Researcher: The target is the REDY-like protein HapK, from Pseudomonadota: MARQVLLLTYTPRSDVDLDAYHSWLREVDNPFFNGRPAVHRYVNYRVTGAVLGSERFTHFDLLEIEGSGGAGAVFGDPEIARFARDWVRLWGADPDPDSPDQSVNYHVLECEAVAWPVR
The starting minibinder is: SSEAIRRMISFLRGAIEALEARSSSAETRKFIRVLERILAILEELPNGDAGEVAEQMLEILEGEDFDEDYTFIARQILRYVRSQRRRSR

Predicted complex (target, then binder):
């Protein structure tokens, strides 16, 4: 059956040095998540423009979940919790349910594949 | 809705499973027991109000002393519970 995917969308703080952030993604963030037992594959993306509509975020990640534990297996891990807290302090602000339109606009969306290519 | 409650149950089961796979520190076991209490409430009230779950969760958390990492997880669970609410009209 289709593997569960988390779509993480966000915008780092406007004062962030993007080259430093991208180096941190390559050297710290990507290896960390790809090393977690609950993570099958984790890829970081930068949005380079809107072909249609408007840019709602500048970055997104696709996190494929290993096994059947779902999003809870990822977000119930205290090491991931610590890492996420550190991300907020270093690059962004904690998404507050009472202030969902903060400039960082951090969302975690549970997804599953509806269709898959036959090739 | 019952789908929202089922999603919350699935989320909590995944979190408990991940925590059980780790070192069995006293704090981890205590946090698992908190999540299990919440899970039991959800399983008894499959059509329950997400706001009631959030209130009970806040009450339980206020009665316990956890380090920042577990408190952060609890806040993410609360945020998840609140996001599962549908239109209230």
């Amino acid at each position: 059956m289709a593997r569960q995917v988390l779509l993480l969308t966000y915008t780092p703080r406007s004062d962030v040095d993007l080259d430093a952030y991208h180096s941190w993604l390559r050297e710290v963030d990507n290896p960390f998540f790809n090393g977690r037992p609950a993570v099958h594959r984790y890829v970081n993306y930068r949005v380079t423009g809107a072909v249609l509509g408007s840019e709602r975020f500048t970055h997104f990640d696709l996190l494929e979940i290993e096994g059947s534990g779902g999003a809870g297996a990822v977000f119930g891990d205290p090491e991931i919790a610590r890492f996420a807290r550190d991300w907020v302090r270093l690059w962004g602000a904690d998404p507050d349910p009472d202030s969902p339109d903060q400039s960082v606009n951090y969302h975690v969306l549970e997804c599953e594949a509806v269709a898959w290519p036959v090739r | 809705s019952s789908e929202a409650i089922r999603r919350m149950i699935s989320f909590l089961r995944g979190a408990i499973e991940a925590l059980e796979a780790r070192s069995s520190s006293a704090e981890t076991r205590k946090f698992i027991r908190v999540l299990e209490r919440i899970l039991a409430i959800l399983e008894e009230l499959p059509n329950g109000d997400a706001g009631e779950v959030a209130e009970q969760m806040l009450e339980i958390l206020e009665g316990e002393d956890f380090d920042e990492d577990y408190t952060f997880i609890a806040r993410q669970i609360l945020r998840y519970v609140r996001s599962q609410r549908r239109r209230s009209r």
How does it sit?

Modeller: All structures and binding effects here are computed rather than measured. Binder helices 1 and 4 meet a largely helical patch. On helix 1, Phe11, Ala15, Ala18 and Leu19 cover the target's stretch from Ala71 to Pro78, while Arg22 pairs with its Asp77 and Glu79. On helix 4, Phe72 and Ile73 supply hydrophobic packing, Glu68 and Asp69 face target arginines, and Tyr80 reaches target Glu110. This design is our first reference.

Researcher: What is the impact of histidine in place of the binder's Phe11, phenylalanine for Gly14, threonine for Glu17 and tyrosine for Asp69?

Modeller: Phe11 rests on target Ala71, Gly72 and Phe75, Gly14 and Glu17 graze the surface, and Asp69 forms salt bridges with target Arg82 and Arg85. Predicted binding strength decreases, and no reliable pose emerges. Lost packing or charge pairing could be responsible, but the edits can't be separated.

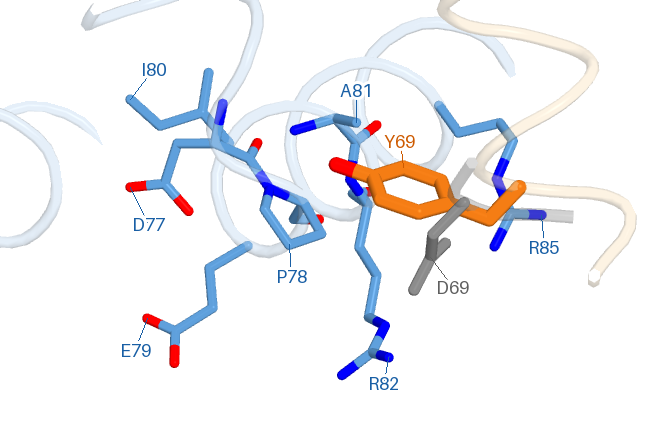
Tyrosine in place of Asp69, overlaid on the earlier pose near target Arg82 and Arg85, with the old side chain gray, the new orange and target residues blue. Only one of the repeated predictions is pictured each time, with dashes for its possible hydrogen bonds; the discussion ignores those that don't recur across predictions.

Researcher: Suppose tryptophan alone goes in place of Asp69. Is that an upgrade?

Modeller: That aspartate pairs with both target arginines. The prediction is a downgrade, with the binder's placement uncertain. A bulky neutral ring probably cannot stand in for a carboxylate between positive charges.

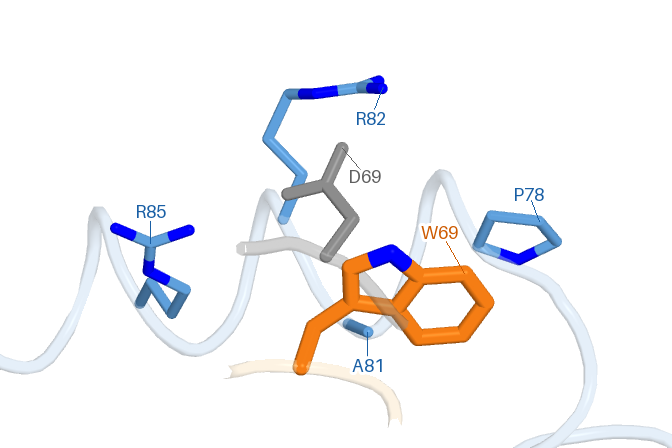
Tryptophan in place of Asp69, near target Arg82 and Arg85.

Researcher: How does binding shift, if at all, with phenylalanine in place of Tyr80?

Modeller: Tyr80 lies against target Glu110 and hydrogen-bonds to it. Predicted binding doesn't appreciably shift, so the reference stays. Lacking the hydroxyl, phenylalanine makes no lasting contact, and binder Ile73 loses target Ala81. The hydrogen bond seems dispensable.

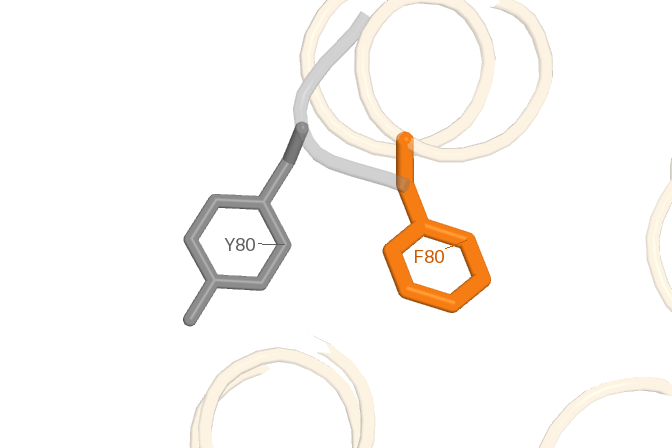
Phenylalanine in place of Tyr80, with the old binder overlaid on the new pose.

Researcher: What does lysine in place of Ile73 do?

Modeller: Ile73 nestles against target Gly76, Pro78 and Ala81. Computed binding strength decreases, and the pose becomes unreliable. Burying a charge against that nonpolar patch is probably costly.

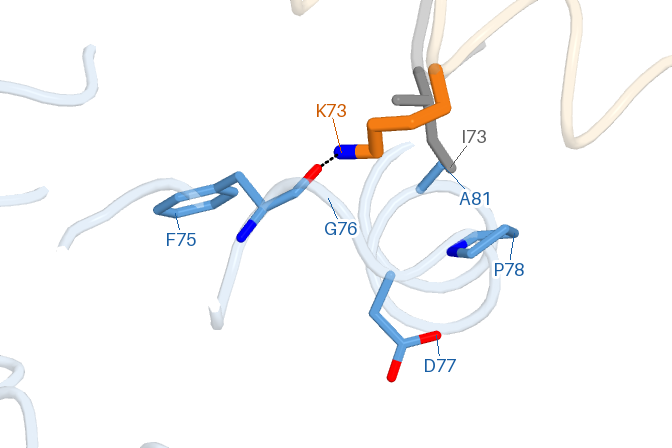
Lysine in place of Ile73, near target Gly76, Pro78 and Ala81.

Researcher: Would arginine in place of Lys30 be an upgrade?

Modeller: Lys30, on helix 2, has no regular contact with the target. Yes, a large predicted upgrade, and this variant becomes the reference. Arginine makes no regular contact either, so the interface doesn't explain the gain.

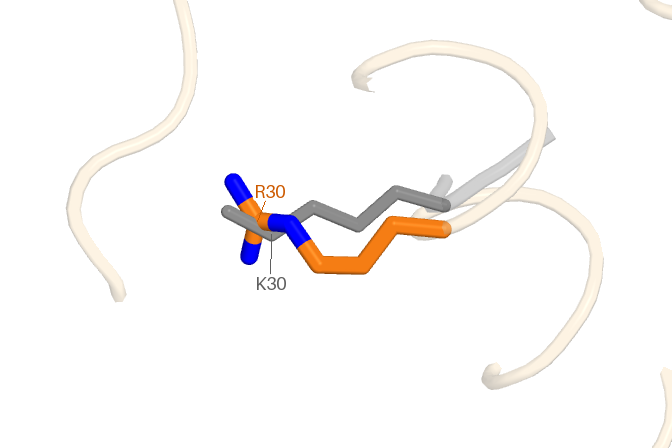
Arginine in place of Lys30, with no target residue close enough to draw.

Researcher: Does binding shift with asparagine in place of Gln84?

Modeller: Gln84 just brushes target Glu110. Predicted binding shifts downward. The shorter amide no longer reliably reaches the target, though so faint a contact is a thin explanation.

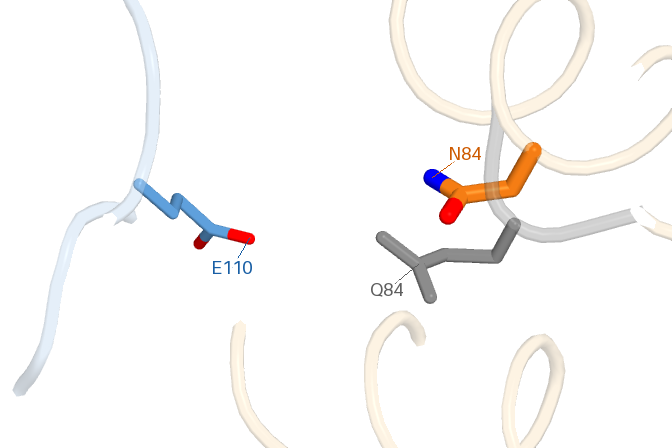
Asparagine in place of Gln84, near target Glu110.

Researcher: What is the effect of phenylalanine in place of Leu19, valine for Tyr70, histidine for Arg79 and leucine for Tyr80?

Modeller: Leu19 leans on target Pro78, which Tyr70 grazes. Arg79 skims target Ser103, and Tyr80 bonds to target Glu110. Modelled binding strength decreases sharply, leaving no trustworthy pose. A ring at 19 may crowd the interface, but that edit isn't isolated.

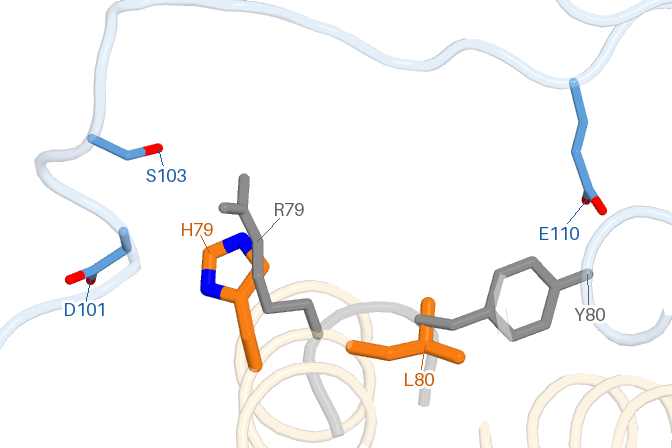
Histidine in place of Arg79 and leucine for Tyr80, near target Asp101, Ser103 and Glu110.

Researcher: Suppose we put histidine in place of Gln76. Is that an improvement?

Modeller: Gln76 lies against target Phe75. No, a predicted downgrade. Histidine loses that contact, while binder Arg22 leaves target Pro78 and Ile73 picks up target Asp77. The rigid ring may fit poorly beside Phe75.

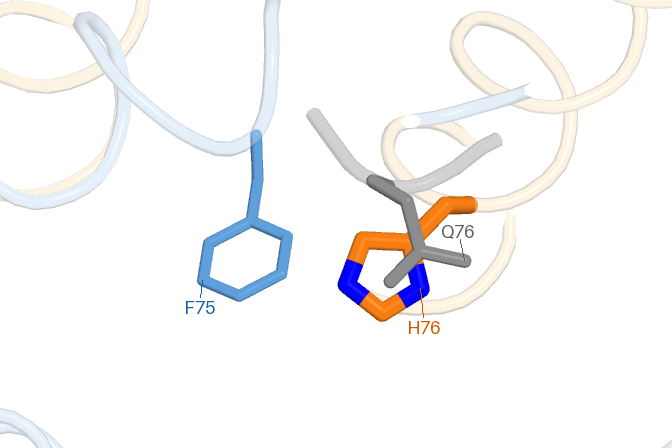
Histidine in place of Gln76, near target Phe75.

Researcher: Which way does binding move with serine in place of Gly14, aspartate for Ala15, tyrosine for Gln76 and phenylalanine for Tyr80?

Modeller: Gly14 skims the target, and Ala15 sits on target Gly72 with a backbone-to-backbone hydrogen bond. Gln76 and Tyr80 meet target Phe75 and Glu110 respectively. Predicted binding shifts far downward, with no dependable pose. The Tyr80 edit was neutral earlier, so suspicion falls on the others.

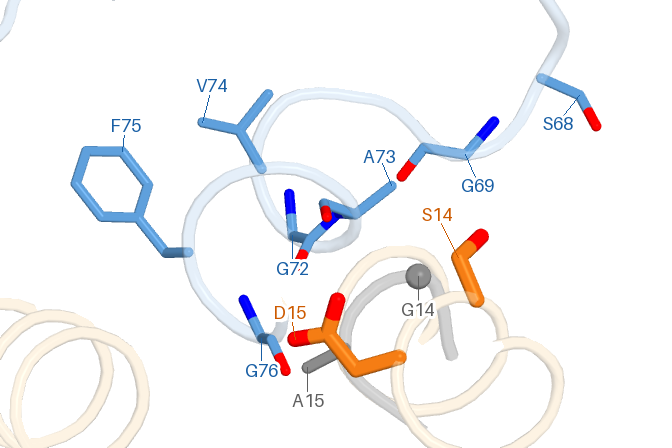
Aspartate in place of Ala15 and serine for Gly14, overlaid on the earlier pose near target Gly72 and Ala73.

Researcher: What is the impact of just glutamate in place of Ala15?

Modeller: Ala15 makes that close approach to target Gly72. Predicted binding strength decreases steeply, and the binder finds no clear placement. Where backbones come this close, there is probably no room for a larger, charged side chain.

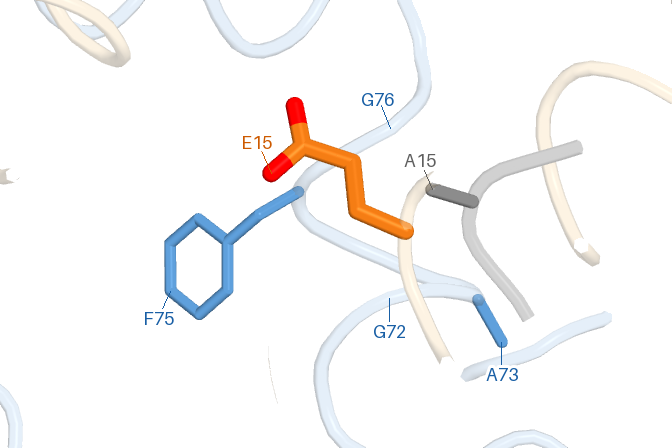
Glutamate in place of Ala15, near target Gly72, Ala73 and Gly76.

Researcher: Would leucine in place of Glu68, glutamate for Asp69, serine for Gln76 and alanine for Tyr80 be an upgrade?

Modeller: Both acids form salt bridges with target Arg85, Gln76 touches target Phe75, and Tyr80 holds target Glu110. No, a large computed downgrade, without a reliable pose. Disturbing the acidic pair is a plausible cause, though the other edits may contribute.

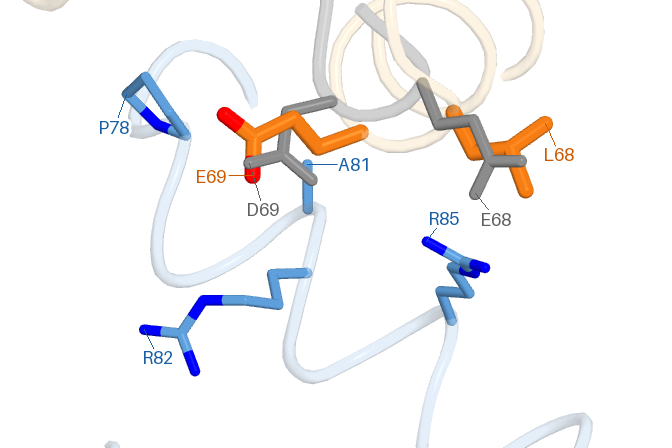
Glutamate in place of Asp69 and leucine for Glu68, near target Arg82 and Arg85.

Researcher: How does binding shift with glutamate in place of Phe72?

Modeller: Phe72 spans target Ala81, Ala84 and Arg85. It shifts downward in the predictions. Glutamate keeps only Ala81, although binder Arg7 gains a salt bridge with target Glu112. This spot seems to want a broad nonpolar face, despite the neighbouring arginine.

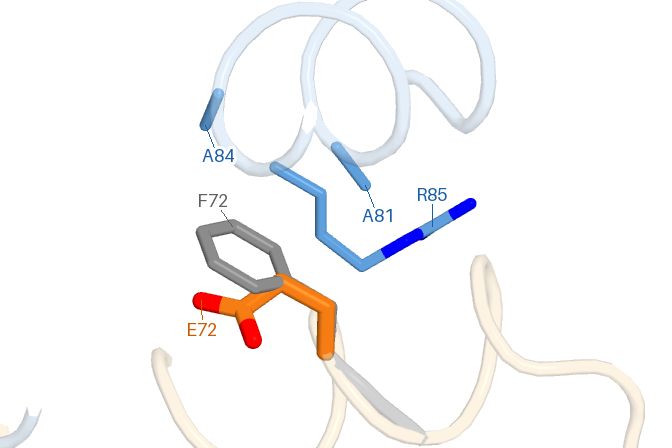
Glutamate in place of Phe72, near target Ala81, Ala84 and Arg85.

Researcher: What does valine in place of Leu19 do to binding?

Modeller: Leu19 rests on target Pro78. Predicted binding strength increases, making this the reference. Valine contacts target Gly76 instead, and binder Glu68 stops packing against target Arg85. A shorter side chain may let helix 1 settle more comfortably.

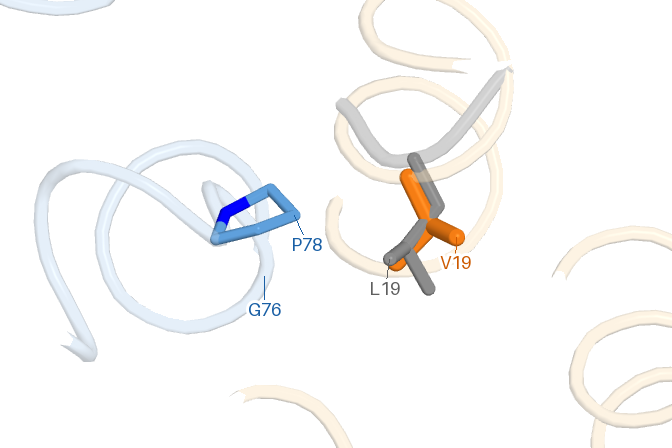
Valine in place of Leu19, near target Gly76 and Pro78.

Researcher: Suppose glutamine goes in place of Arg75. Is that a step up?

Modeller: Arg75 is on helix 4 but keeps no hold on the target. No, a large predicted step down. Glutamine has no lasting contact either, and binder Arg22 gains packing with target Asp77. These contacts don't account for the loss.

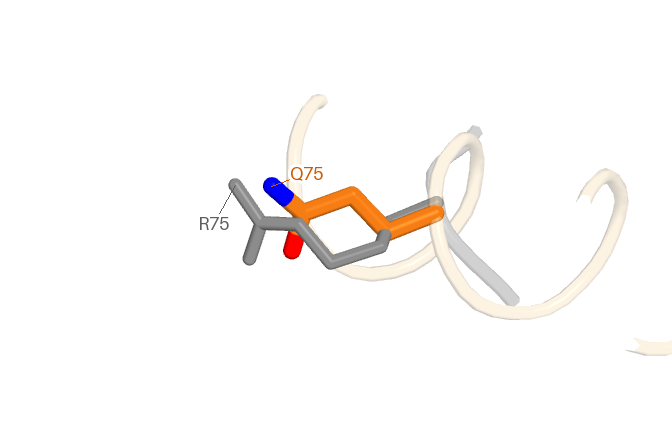
Glutamine in place of Arg75, with no target residue close enough to draw.

Researcher: Is there a shift with methionine in place of Phe11, serine for Gly14, phenylalanine for Asp69 and alanine for Tyr70?

Modeller: Phe11 covers target Ala71, Gly72 and Phe75, and Asp69 pairs with the two target arginines. Gly14 and Tyr70 touch only lightly. Modelled binding shifts far downward, and the pose is unresolved. That fits the earlier cost of a ring at 69, without singling it out.

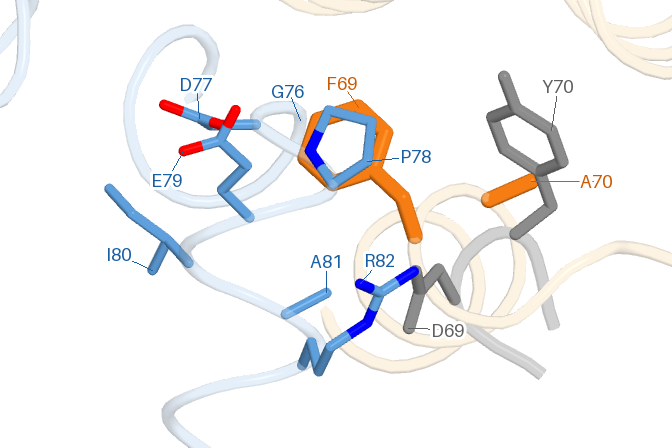
Phenylalanine in place of Asp69 and alanine for Tyr70, overlaid on the earlier pose near target Pro78 and Arg82.

Researcher: What is the effect of tryptophan in place of Phe72?

Modeller: Phe72 lies across target Ala81, Ala84 and Arg85. Computed binding strength decreases. Yet tryptophan keeps all three and adds target Phe75, which binder Ile73 also gains, while Arg22 picks up target Asp77. The extra bulk may strain the fit; the contacts alone don't explain it.

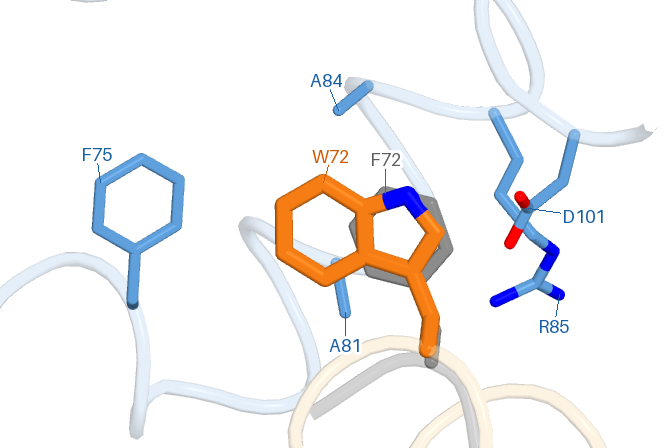
Tryptophan in place of Phe72, near target Phe75, Ala81, Ala84 and Arg85.

Researcher: Would lysine in place of both Arg7 and Met57, tryptophan for Phe72 and serine for Gln76 be an upgrade?

Modeller: Arg7 pairs with target Glu112, and Met57, on helix 3, has no regular target contact. Phe72 sits as before, and Gln76 meets target Phe75. Yes, a predicted upgrade, and all four edits enter the reference. Lys7 merely brushes target Glu110, and Lys57 stays clear. Trp72 covers the same residues as phenylalanine, Ser76 keeps Phe75, and Glu68 again packs against target Arg85. Since tryptophan alone fared worse, context matters. Serine might make room for it, but no single edit can be credited.

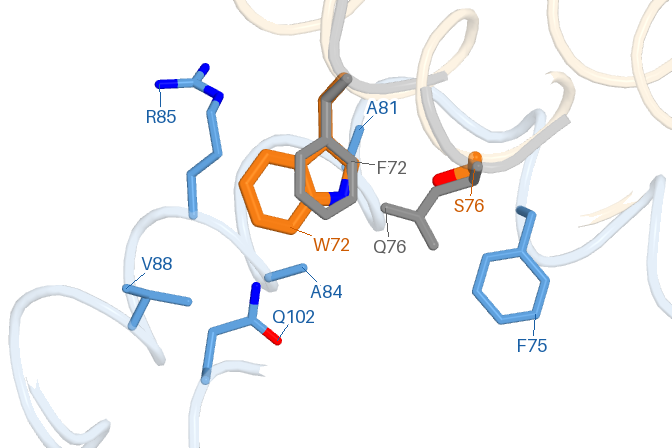
Tryptophan in place of Phe72 and serine for Gln76, near target Phe75, Ala81, Ala84 and Arg85.

Researcher: How does binding respond to threonine in place of Ser10, asparagine for Ala18, and tyrosine for both Asp69 and Ile73?

Modeller: Ser10 grazes target Gly69, and Ala18 lies on target Ala73 and Gly76. Asp69 holds the target arginines, and Ile73 covers target Gly76, Pro78 and Ala81. Predicted binding shifts far downward, with no credible pose. Crowding and lost salt bridges could both contribute.

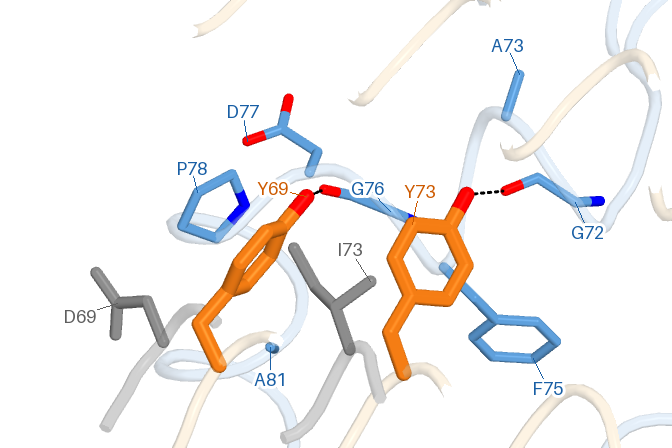
Tyrosine in place of both Ile73 and Asp69, near target Gly76, Pro78 and Ala81.

Researcher: Which design is best overall?

Modeller: The one carrying Lys7, Val19, Arg30, Lys57, Trp72 and Ser76. It has a confidently modelled interface and is predicted to bind far better than the start: SSEAIRKMISFLRGAIEAVEARSSSAETRRFIRVLERILAILEELPNGDAGEVAEQKLEILEGEDFDEDYTWIARSILRYVRSQRRRSR

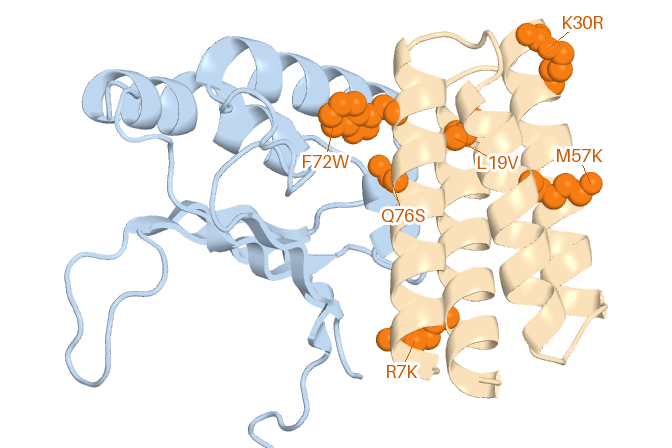
The final complex, target pale blue and binder pale orange, with side chains that differ from the start as orange spheres.

Researcher: So what does this target want from a binder?

Modeller: The predictions favor compact nonpolar side chains against its glycine-rich stretch and Pro78: binder Ala15, Val19 and Ile73. Phe11 and Ala18 pack alongside, though neither is edited alone. They favor the acids at 68 and 69 facing target Arg82 and Arg85, with Arg22 paired to target Glu79. Position 72 wants an aromatic ring, with tryptophan favored only alongside its companion edits, including serine at 76. Arg30, Arg75 and Gln84 are worth keeping for reasons the contacts leave unclear, while Tyr80's hydroxyl appears optional. The edits to avoid are charges at 15, 72 or 73, a bulky ring at 69, and histidine at 76.